# Mutating a minibinder against a HEPN domain-containing protein

The target is a HEPN domain-containing protein from Rhodobacterales.

Target sequence: MANEDKYSAVGLFNYAHSYAASAIELEGSSIDATHPDAVVYYLYFHAIELYLKSYLLAYGNTAEQLRQKYGHNVRKLANACAALGLTLEDGDVQVIDLMKETDNVISSRYLRTGHHTRLPFIAFQETCYRLHEQICTKAYEKVGGQRRPVLRISKKNTLIRPHADH

Starting binder: MSESEKIDELIKSMVQIPKRNPKFSPELLKKAKEVADKLEEYAKELPYNQYSVKYVMYVLKKFPELKELYERLEKLLKELNA

A model of the two together, with the target as the first chain:
């Protein structure tokens, strides 16, 4: 066996950033698709799951332990991260709770039901930003010389201008 | 743009993604009033309103100056859950 671990903390963190950044760019875009919002939610869901997994890997969990203990259970992942000091606000808990509930909708019922329980996209963007900022340091702890990815937030329709300080 | 999408954009316009402590401003008050008014007008007709109301309440709770708007939406949330 050449390599037993195919994912590292920094590897999953970089993928999570790619999914979150892609979701932010795709959000509000005009796509010739019947359910374009479903794709944006999928990208955010995947980003959040990968962020949480990267944190657990950075604290010494293995990919096998993540698969066996948590699978895709985002609430268990978030609880394990919080036990390791990751800060979640009530808005993040709302996002995580919705992800658990919406898992049913995305899989088989999404196209058939009017019972949608969704949060506005900005809630997911806020959670991704908070996760990115907290996890980046830990995920890159053992990686020297690389520039760390920045999660750029949408500047449209926000009160905050992160680069306006100069 | 659907009413749901319009409300989501209004909510987005009042959110501060914190790199530091979020700050109250008259612009925030104006946006928060507009969001609360829209939620009160359309909440029963829109598919995500209970969750949007809860998220907006979370945002409002960060600012003591917005307590009256928080309480308006708390009442709305109870009506939506009745």
């Amino acid at each position: 066996m050449a390599n037993e671990d195919k994912y590292s903390a920094v590897g999953l963190f970089n993928y999570a950033h790619s999914y979150a950044a892609s979701a932010i760019e795709l959000e509000g875009s005009s796509i010739d698709a019947t359910h374009p919002d479903a794709v944006v939610y999928y990208l955010y869901f995947h980003a959040i799951e990968l962020y949480l997994k990267s944190y657990l890997l950075a604290y010494g969990n293995t990919a096998e332990q993540l698969r066996q203990k948590y699978g895709h259970n985002v609430r268990k992942l978030a609880n394990a991260c919080a036990a390791l000091g990751l800060t979640l606000e009530d808005g993040d808990v709302q996002v995580i709770d919705l992800m658990k509930e919406t898992d049913n909708v995305i899989s088989s019922r999404y196209l058939r039901t009017g019972h949608h329980t969704r949060l506005p996209f900005i809630a997911f963007q806020e959670t991704c930003y908070r996760l990115h900022e907290q996890i980046c340091t830990k995920a890159y702890e053992k990686v020297g010389g690389q520039r760390r990815p920045v999660l750029r937030i949408s500047k449209k329709n926000t009160l905050i201008r992160p680069h306006a300080d100069h | 743009m659907s009413e749901s999408e319009k409300i989501d954009e209004l909510i987005k316009s009042m959110v501060q993604i914190p790199k530091r402590n979020p700050k109250f401003s008259p612009e925030l008050l104006k946006k928060a009033k507009e969001v609360a008014d829209k939620l009160e007008e359309y909440a029963k007709e829109l598919p995500y309103n209970q969750y949007s109301v809860k998220y907006v309440m979370y945002v409002l709770k960060k600012f003591p100056e917005l307590k009256e708007l928080y309480e308006r939406l708390e009442k709305l949330l109870k009506e939506l859950n009745a």

All structures and binding effects here come from computation rather than measurement.

## 1. E9→N, Y48→V, Y55→I, Y58→Q

Problem: Binder E9 hydrogen-bonds to target N157, and binder Y48 rests on target H116, T117 and R118. The binder's Y55 and Y58 both hydrogen-bond to target E126 and pack against nearby residues. What do these smaller side chains do?

Solution: The mutant ranks far worse than the start, with no reliable pose. Removing three aromatic rings probably costs too much packing.

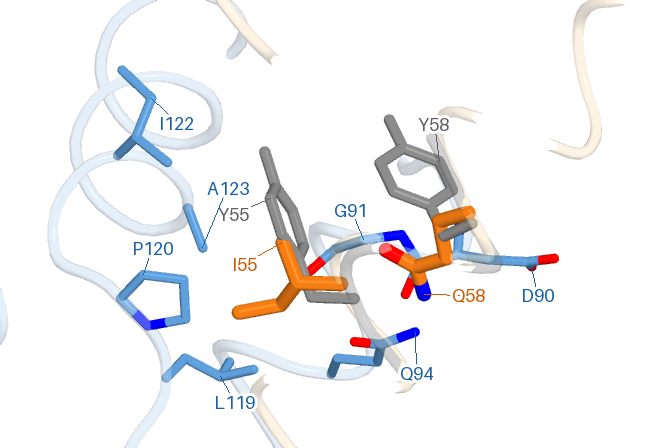
Y55→I and Y58→Q on the earlier pose near target D90, Q94 and P120, with old side chains gray, new ones orange and target residues blue. These views use one predicted model apiece and draw its polar contacts as dashes; a bond that most other predictions lack is treated as absent in the text.

## 2. E9→V, K12→L, L28→R, Y58→K

Problem: Binder E9 bonds to target N157, while binder K12 forms a salt bridge with target E27. The binder's L28 touches target L159, and its Y58 hydrogen-bonds to target E89, E126 and R130. How does this redistribution of charge fare?

Solution: Predicted binding is much weaker, and the placement is uncertain. Lysine might suit the glutamates, but probably cannot replace the tyrosine ring.

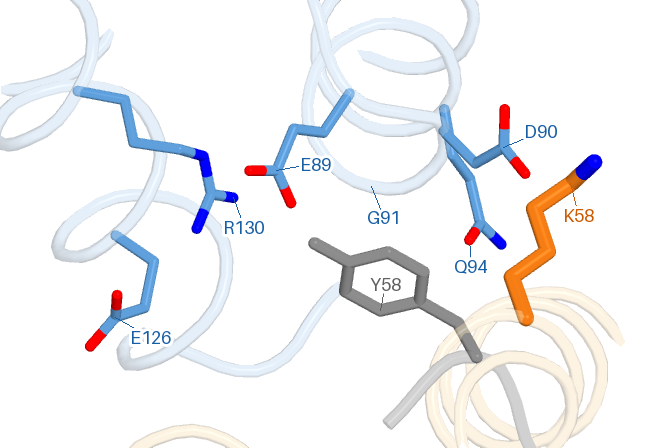
Y58→K beside target E89, E126 and R130.

## 3. D8→S, L28→G

Problem: Binder D8 packs against target P120, and binder L28 against target L159. What follows from trimming both?

Solution: The pair ranks worse. Binder S8 still reaches target P120, but G28 makes no lasting contact. The pose shifts, and binder K12 loses its bonds to target E27 and S154. Glycine may also loosen the binder's second helix.

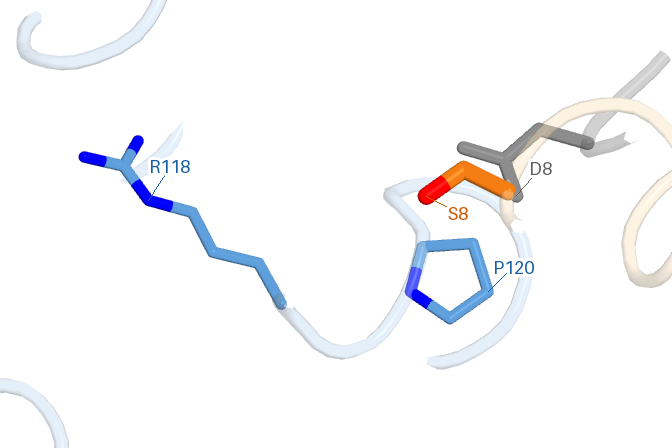
D8→S near target R118 and P120.

## 4. M14→S, Q16→K

Problem: Binder M14 grazes target L159, and binder Q16 lies against it. How much do these side chains matter?

Solution: The change is expected to hurt greatly, and no dependable complex emerges. Such modest contacts do not explain it, though methionine may support the binder's own fold.

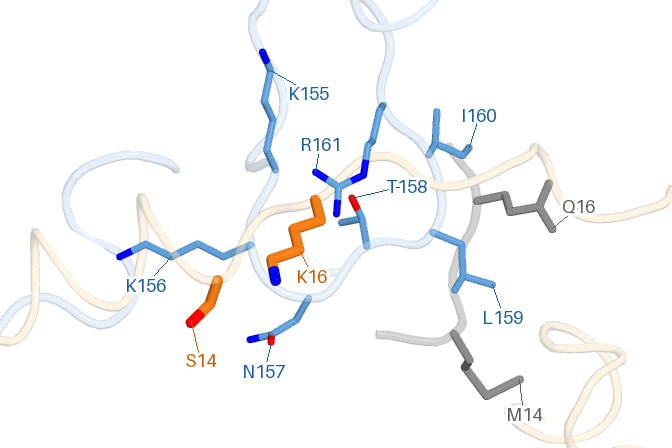
M14→S and Q16→K on the earlier pose, near target N157, L159 and R161.

## 5. E5→Q, I17→F, L28→F, S52→D

Problem: Binder E5 sits near the like-charged target D37, and binder I17 nestles among target I122, Q125, Y129 and I153. The binder's L28 meets target L159, and its S52 skims target R118 and P120. What happens with two new rings and a relocated acid?

Solution: This mutant ranks far worse and has no trustworthy pose. Phenylalanine may crowd the patch around binder position 17, outweighing any relief from repulsion.

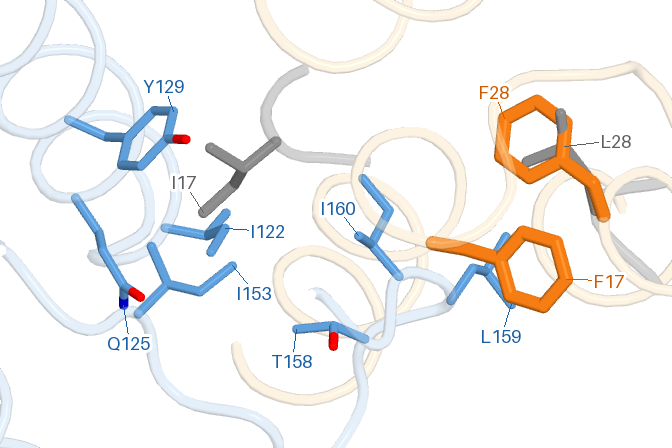
I17→F and L28→F on the earlier pose, near target I122, Y129 and L159.

## 6. D8→R, M14→A, S52→P, Y55→F

Problem: The binder's D8 and S52 touch target P120, and its M14 brushes target L159. Binder Y55 covers target P120, I122 and A123 and hydrogen-bonds to target E126. Is the set better or worse?

Solution: It is predicted to bind far more weakly, without a clear docking position. Proline may disrupt the binder's third helix, and phenylalanine lacks tyrosine's hydrogen-bonding hydroxyl.

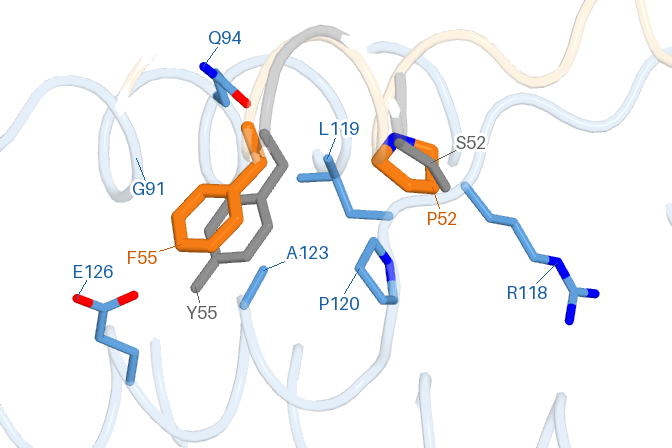
Y55→F and S52→P on the earlier pose, near target R118, P120 and E126.

## 7. I11→L, K12→E, P18→R, L28→M

Problem: Binder I11 packs on target P120, and binder K12 pairs with target E27. The binder's P18 lightly touches target E126, Y129 and R130, and its L28 contacts target L159. Where does this combination rank?

Solution: It ranks far worse, and the model cannot place it reliably. The charge reversal at binder position 12 plausibly repels target E27, though three other mutations accompany it.

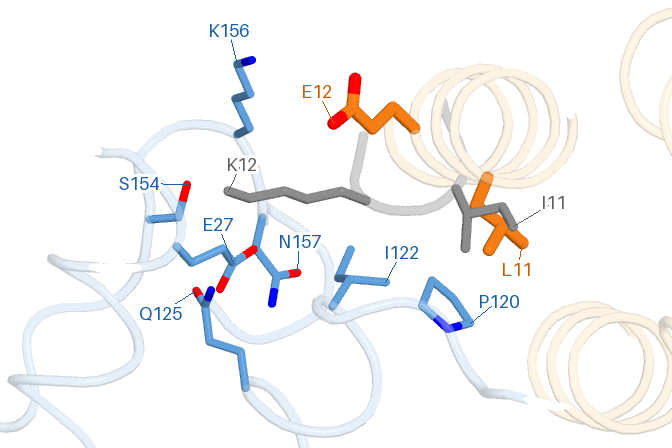
K12→E and I11→L near target E27, P120 and I122.

## 8. Q16→K, Y48→P, Y51→F, S52→V

Problem: Binder Q16 touches target L159. The binder's Y48, Y51 and, faintly, S52 meet the target loop around R118, with Y51 also hydrogen-bonding to target E101. What does a less polar face achieve here?

Solution: Much weaker binding is predicted, with the pose unresolved. Proline could distort the helix, and Q16→K also appeared in mutant 4, but neither is tested alone.

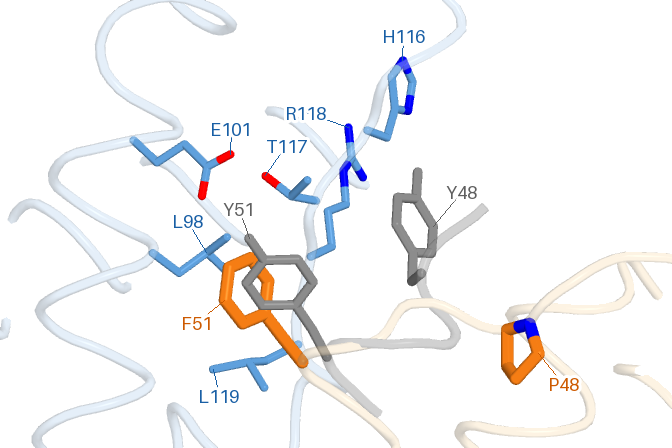
Y51→F and Y48→P on the earlier pose, near target E101, H116 and R118.

## 9. I17→M, P18→Q

Problem: Binder I17 fills the patch around target I122, Y129 and I153, and binder P18 skirts its edge. What do more flexible side chains bring?

Solution: They are expected to hurt badly, leaving no credible pose. Branched isoleucine and rigid proline may hold this binder loop in a shape that fits.

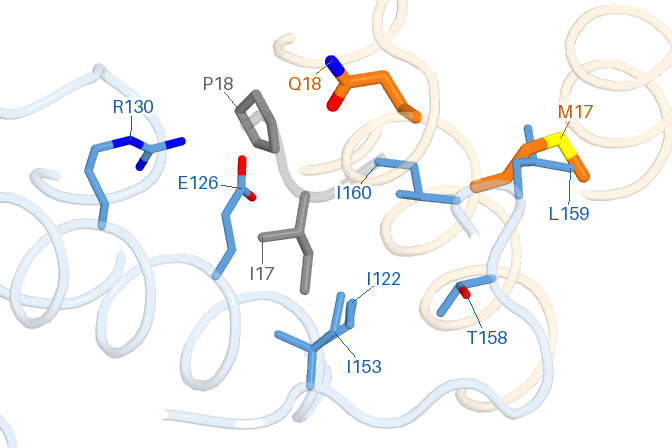
I17→M and P18→Q on the earlier pose, near target I122, E126 and I153.

## 10. E9→K, Y55→H

Problem: Binder E9 hydrogen-bonds to target N157, and binder Y55 spans target P120, I122, A123 and E126. How do lysine and histidine compare?

Solution: The mutant ranks far worse, and its position is uncertain. Like isoleucine and phenylalanine, histidine probably cannot both cover this surface and bond to target E126.

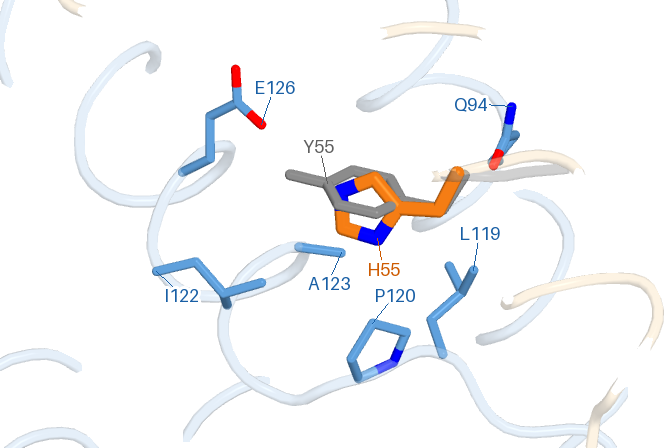
Y55→H on the earlier pose, near target P120, I122 and E126.

## 11. K12→W, Y48→D

Problem: Binder K12 pairs with target E27 and lies against target I122 and N157. Binder Y48 leans on target H116, T117 and R118. What is the effect of adding one ring and removing another?

Solution: Predicted binding weakens sharply, and no convincing complex forms. Tryptophan may be too bulky here, while aspartate tends to destabilize helices.

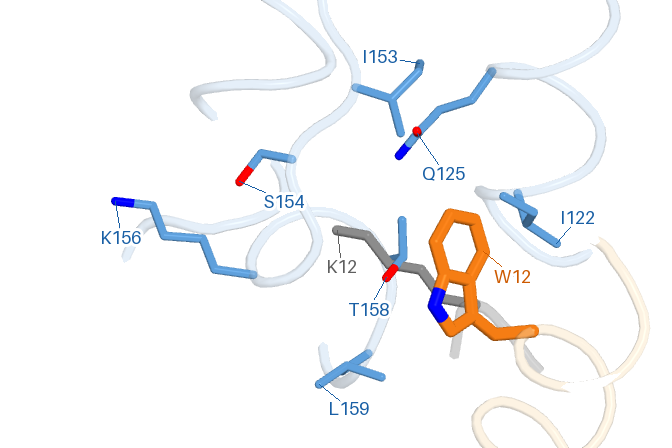
K12→W near target I122, Q125 and S154.

## 12. D8→E, L28→A, Y51→F, S52→V

Problem: The binder's D8 and S52 touch target P120, its L28 packs on target L159, and its Y51 bonds to target E101. How do these substitutions add up?

Solution: They rank worse than the start, still the running best. Binder E8 gains a salt bridge with target R118, F51 meets target D97, L98 and E101, and V52 meets target T117 and L119. However, binder A28 loses contact and the pose moves, pulling binder K12 from target E27, I122 and S154. As in mutant 3, shortening binder L28 may remove a support.

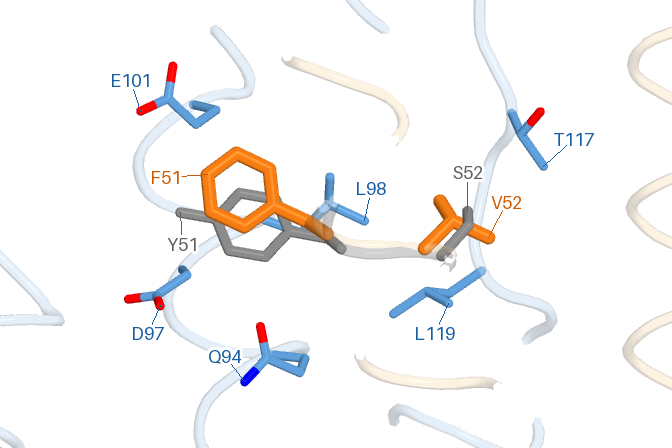
Y51→F and S52→V near target L98, E101 and L119, with the old binder laid onto the new pose.

## 13. L46→I, S52→Y

Problem: Binder L46 has no consistent target contact, and binder S52 only grazes target R118 and P120. What do an isomer and a large ring change?

Solution: The mutant ranks better and becomes the running best, carrying both mutations forward. Binder I46 reaches target H116, Y52 packs along target R118, L119 and P120, and Y55 adds contact with target G91. The new ring probably covers surface that serine left open, although the two mutations share the credit.

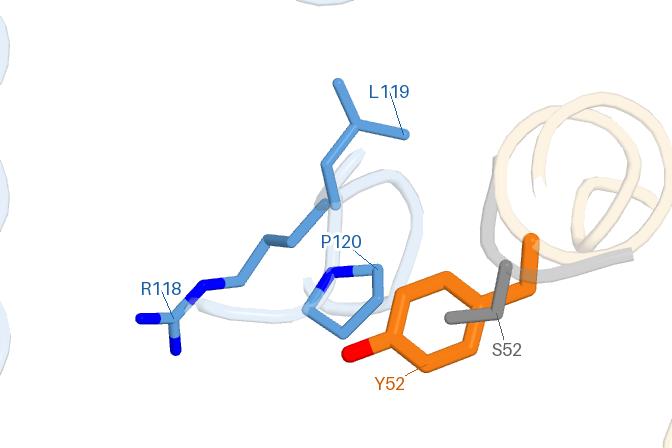
S52→Y beside target R118, L119 and P120.

## 14. L28→F, Y55→F, Y58→F, K62→R

Problem: Binder L28 contacts target L159. The binder's Y55 and Y58 hydrogen-bond to target E126, and its K62 forms salt bridges with target E89 and E126. How do close chemical relatives perform?

Solution: They are predicted to bind far more weakly than the running best, with no settled pose. The rings and positive charge remain, which points toward the missing hydroxyls without proving their role.

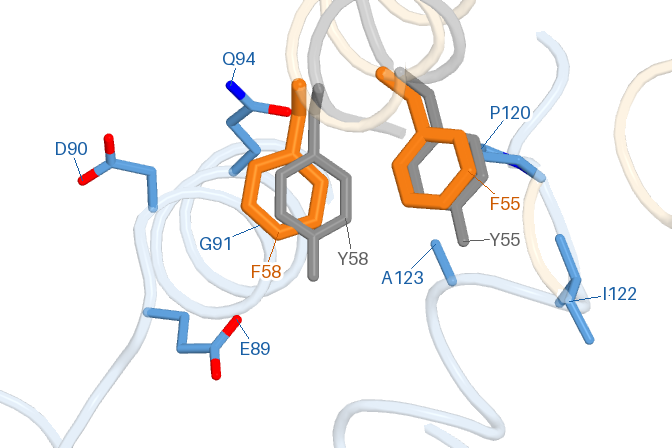
Y55→F and Y58→F near target E89, Q94 and I122.

## 15. S4→A, E5→R, Y48→Q, N49→M

Problem: In the running best, binder S4, E5 and N49 make no steady target contact, and binder Y48 only brushes target H116 and T117. What comes of changing these peripheral positions?

Solution: Tighter binding is predicted, so all four mutations enter the running best. Binder R5 forms a salt bridge with target D37, hydrogen-bonds to the backbone of target E27 and packs on target F121. Binder Q48 meets target H115, A4 skims target R118, and M49 stays clear. Arginine suits this acidic spot, though alanine and methionine may also help by stabilizing helices.

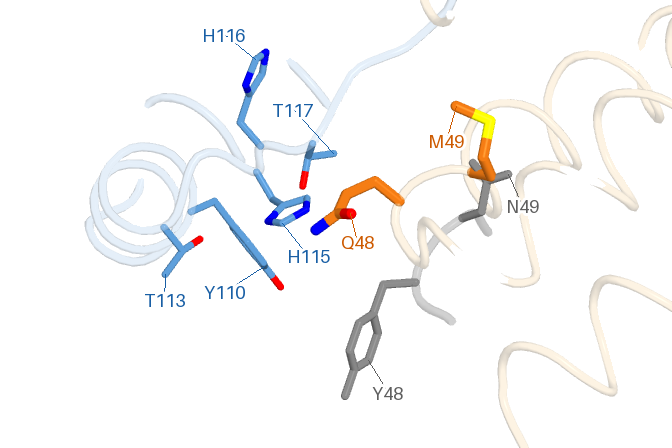
Y48→Q and N49→M near target H115, H116 and T117.

## 16. I17→E, K62→Y

Problem: Binder I17 packs against target I122, E126, Y129 and I153, while binder K62 pairs with target E89 and E126. What do an acid and a ring do in their places?

Solution: The mutant ranks far worse, with no reliable placement. Glutamate likely suits the largely hydrophobic patch poorly, and tyrosine cannot form lysine's salt bridges.

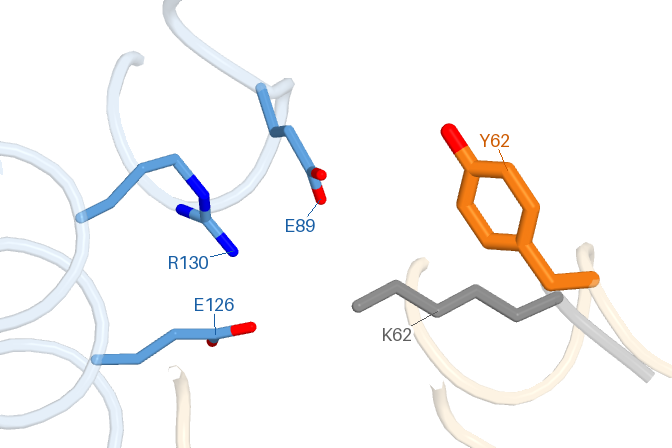
K62→Y on the earlier pose, near target E89, E126 and R130.

## 17. A4→E, R5→M, E9→Y, Y58→K

Problem: The binder's A4 grazes target R118, its R5 pairs with target D37, and its E9 sits near the like-charged target E27. Binder Y58 bonds to target E89 and E126. How does this exchange turn out?

Solution: It is expected to hurt severely, and the pose is indeterminate. Losing binder Y58 is a plausible cause, since every mutant replacing it ranks far worse.

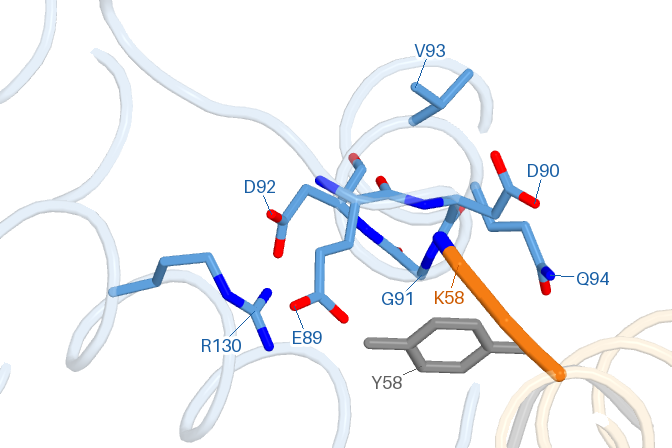
Y58→K on the earlier pose, near target E89, D90 and G91.

## 18. R5→A, K12→F, Q48→S, Y51→E

Problem: The binder's R5 and K12 form salt bridges with target D37 and E27, respectively. Its Q48 touches target H115, and its Y51 touches target T117. What results from replacing all four?

Solution: The mutant ranks about the same, and the running best stays. In a shifted pose, binder A5 loses contact, F12 packs on target I122 and S48 meets target R118. Binder E51 hydrogen-bonds to target Q94, and binder K19 pairs with target E126. These gains may offset the lost salt bridges and binder I17's departure from target Y129 and I153.

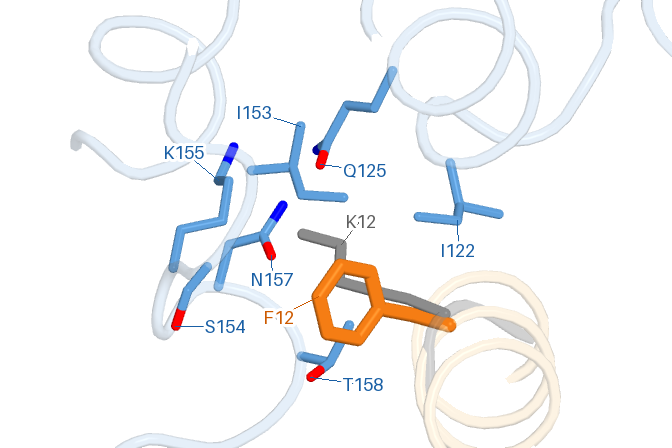
K12→F near target I122, Q125 and I153.

## What the predictions favor

Mutant 15 is the overall best and ranks far better than the start. It carries S4→A, E5→R, L46→I, Y48→Q, N49→M and S52→Y.

Final binder: MSEARKIDELIKSMVQIPKRNPKFSPELLKKAKEVADKLEEYAKEIPQMQYYVKYVMYVLKKFPELKELYERLEKLLKELNA

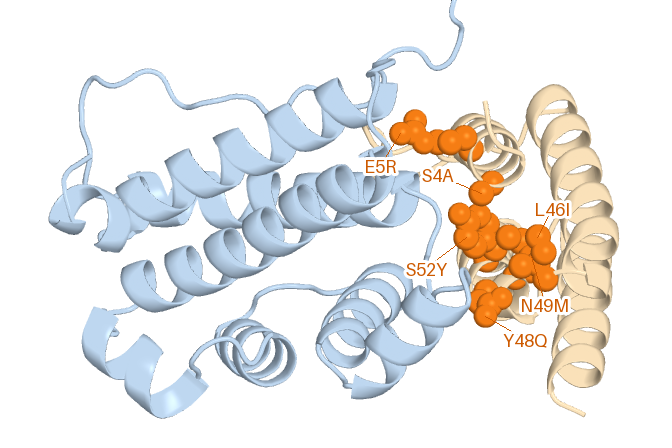
The final complex, with the target pale blue, the binder pale orange and side chains differing from the start as orange spheres.

Every mutant changes several residues, so these preferences are inferences. The predictions favor tyrosines at binder positions 55 and 58, combining packing with hydrogen bonds to the target's acidic E89 and E126 region, backed by binder K62. They also favor a branched hydrophobic residue at binder position 17, against target I122, Y129 and I153, and a tyrosine at binder position 52, along target R118 to P120.

Positive side chains at binder positions 5 and 12 complement target D37 and E27, but appear replaceable when other contacts compensate. Binder positions 48 and 51 need not be aromatic. The predictions disfavor replacing binder I17, Y55 or Y58, shrinking binder L28, putting proline in the binder's third helix, and placing an acid at binder position 12 opposite target E27.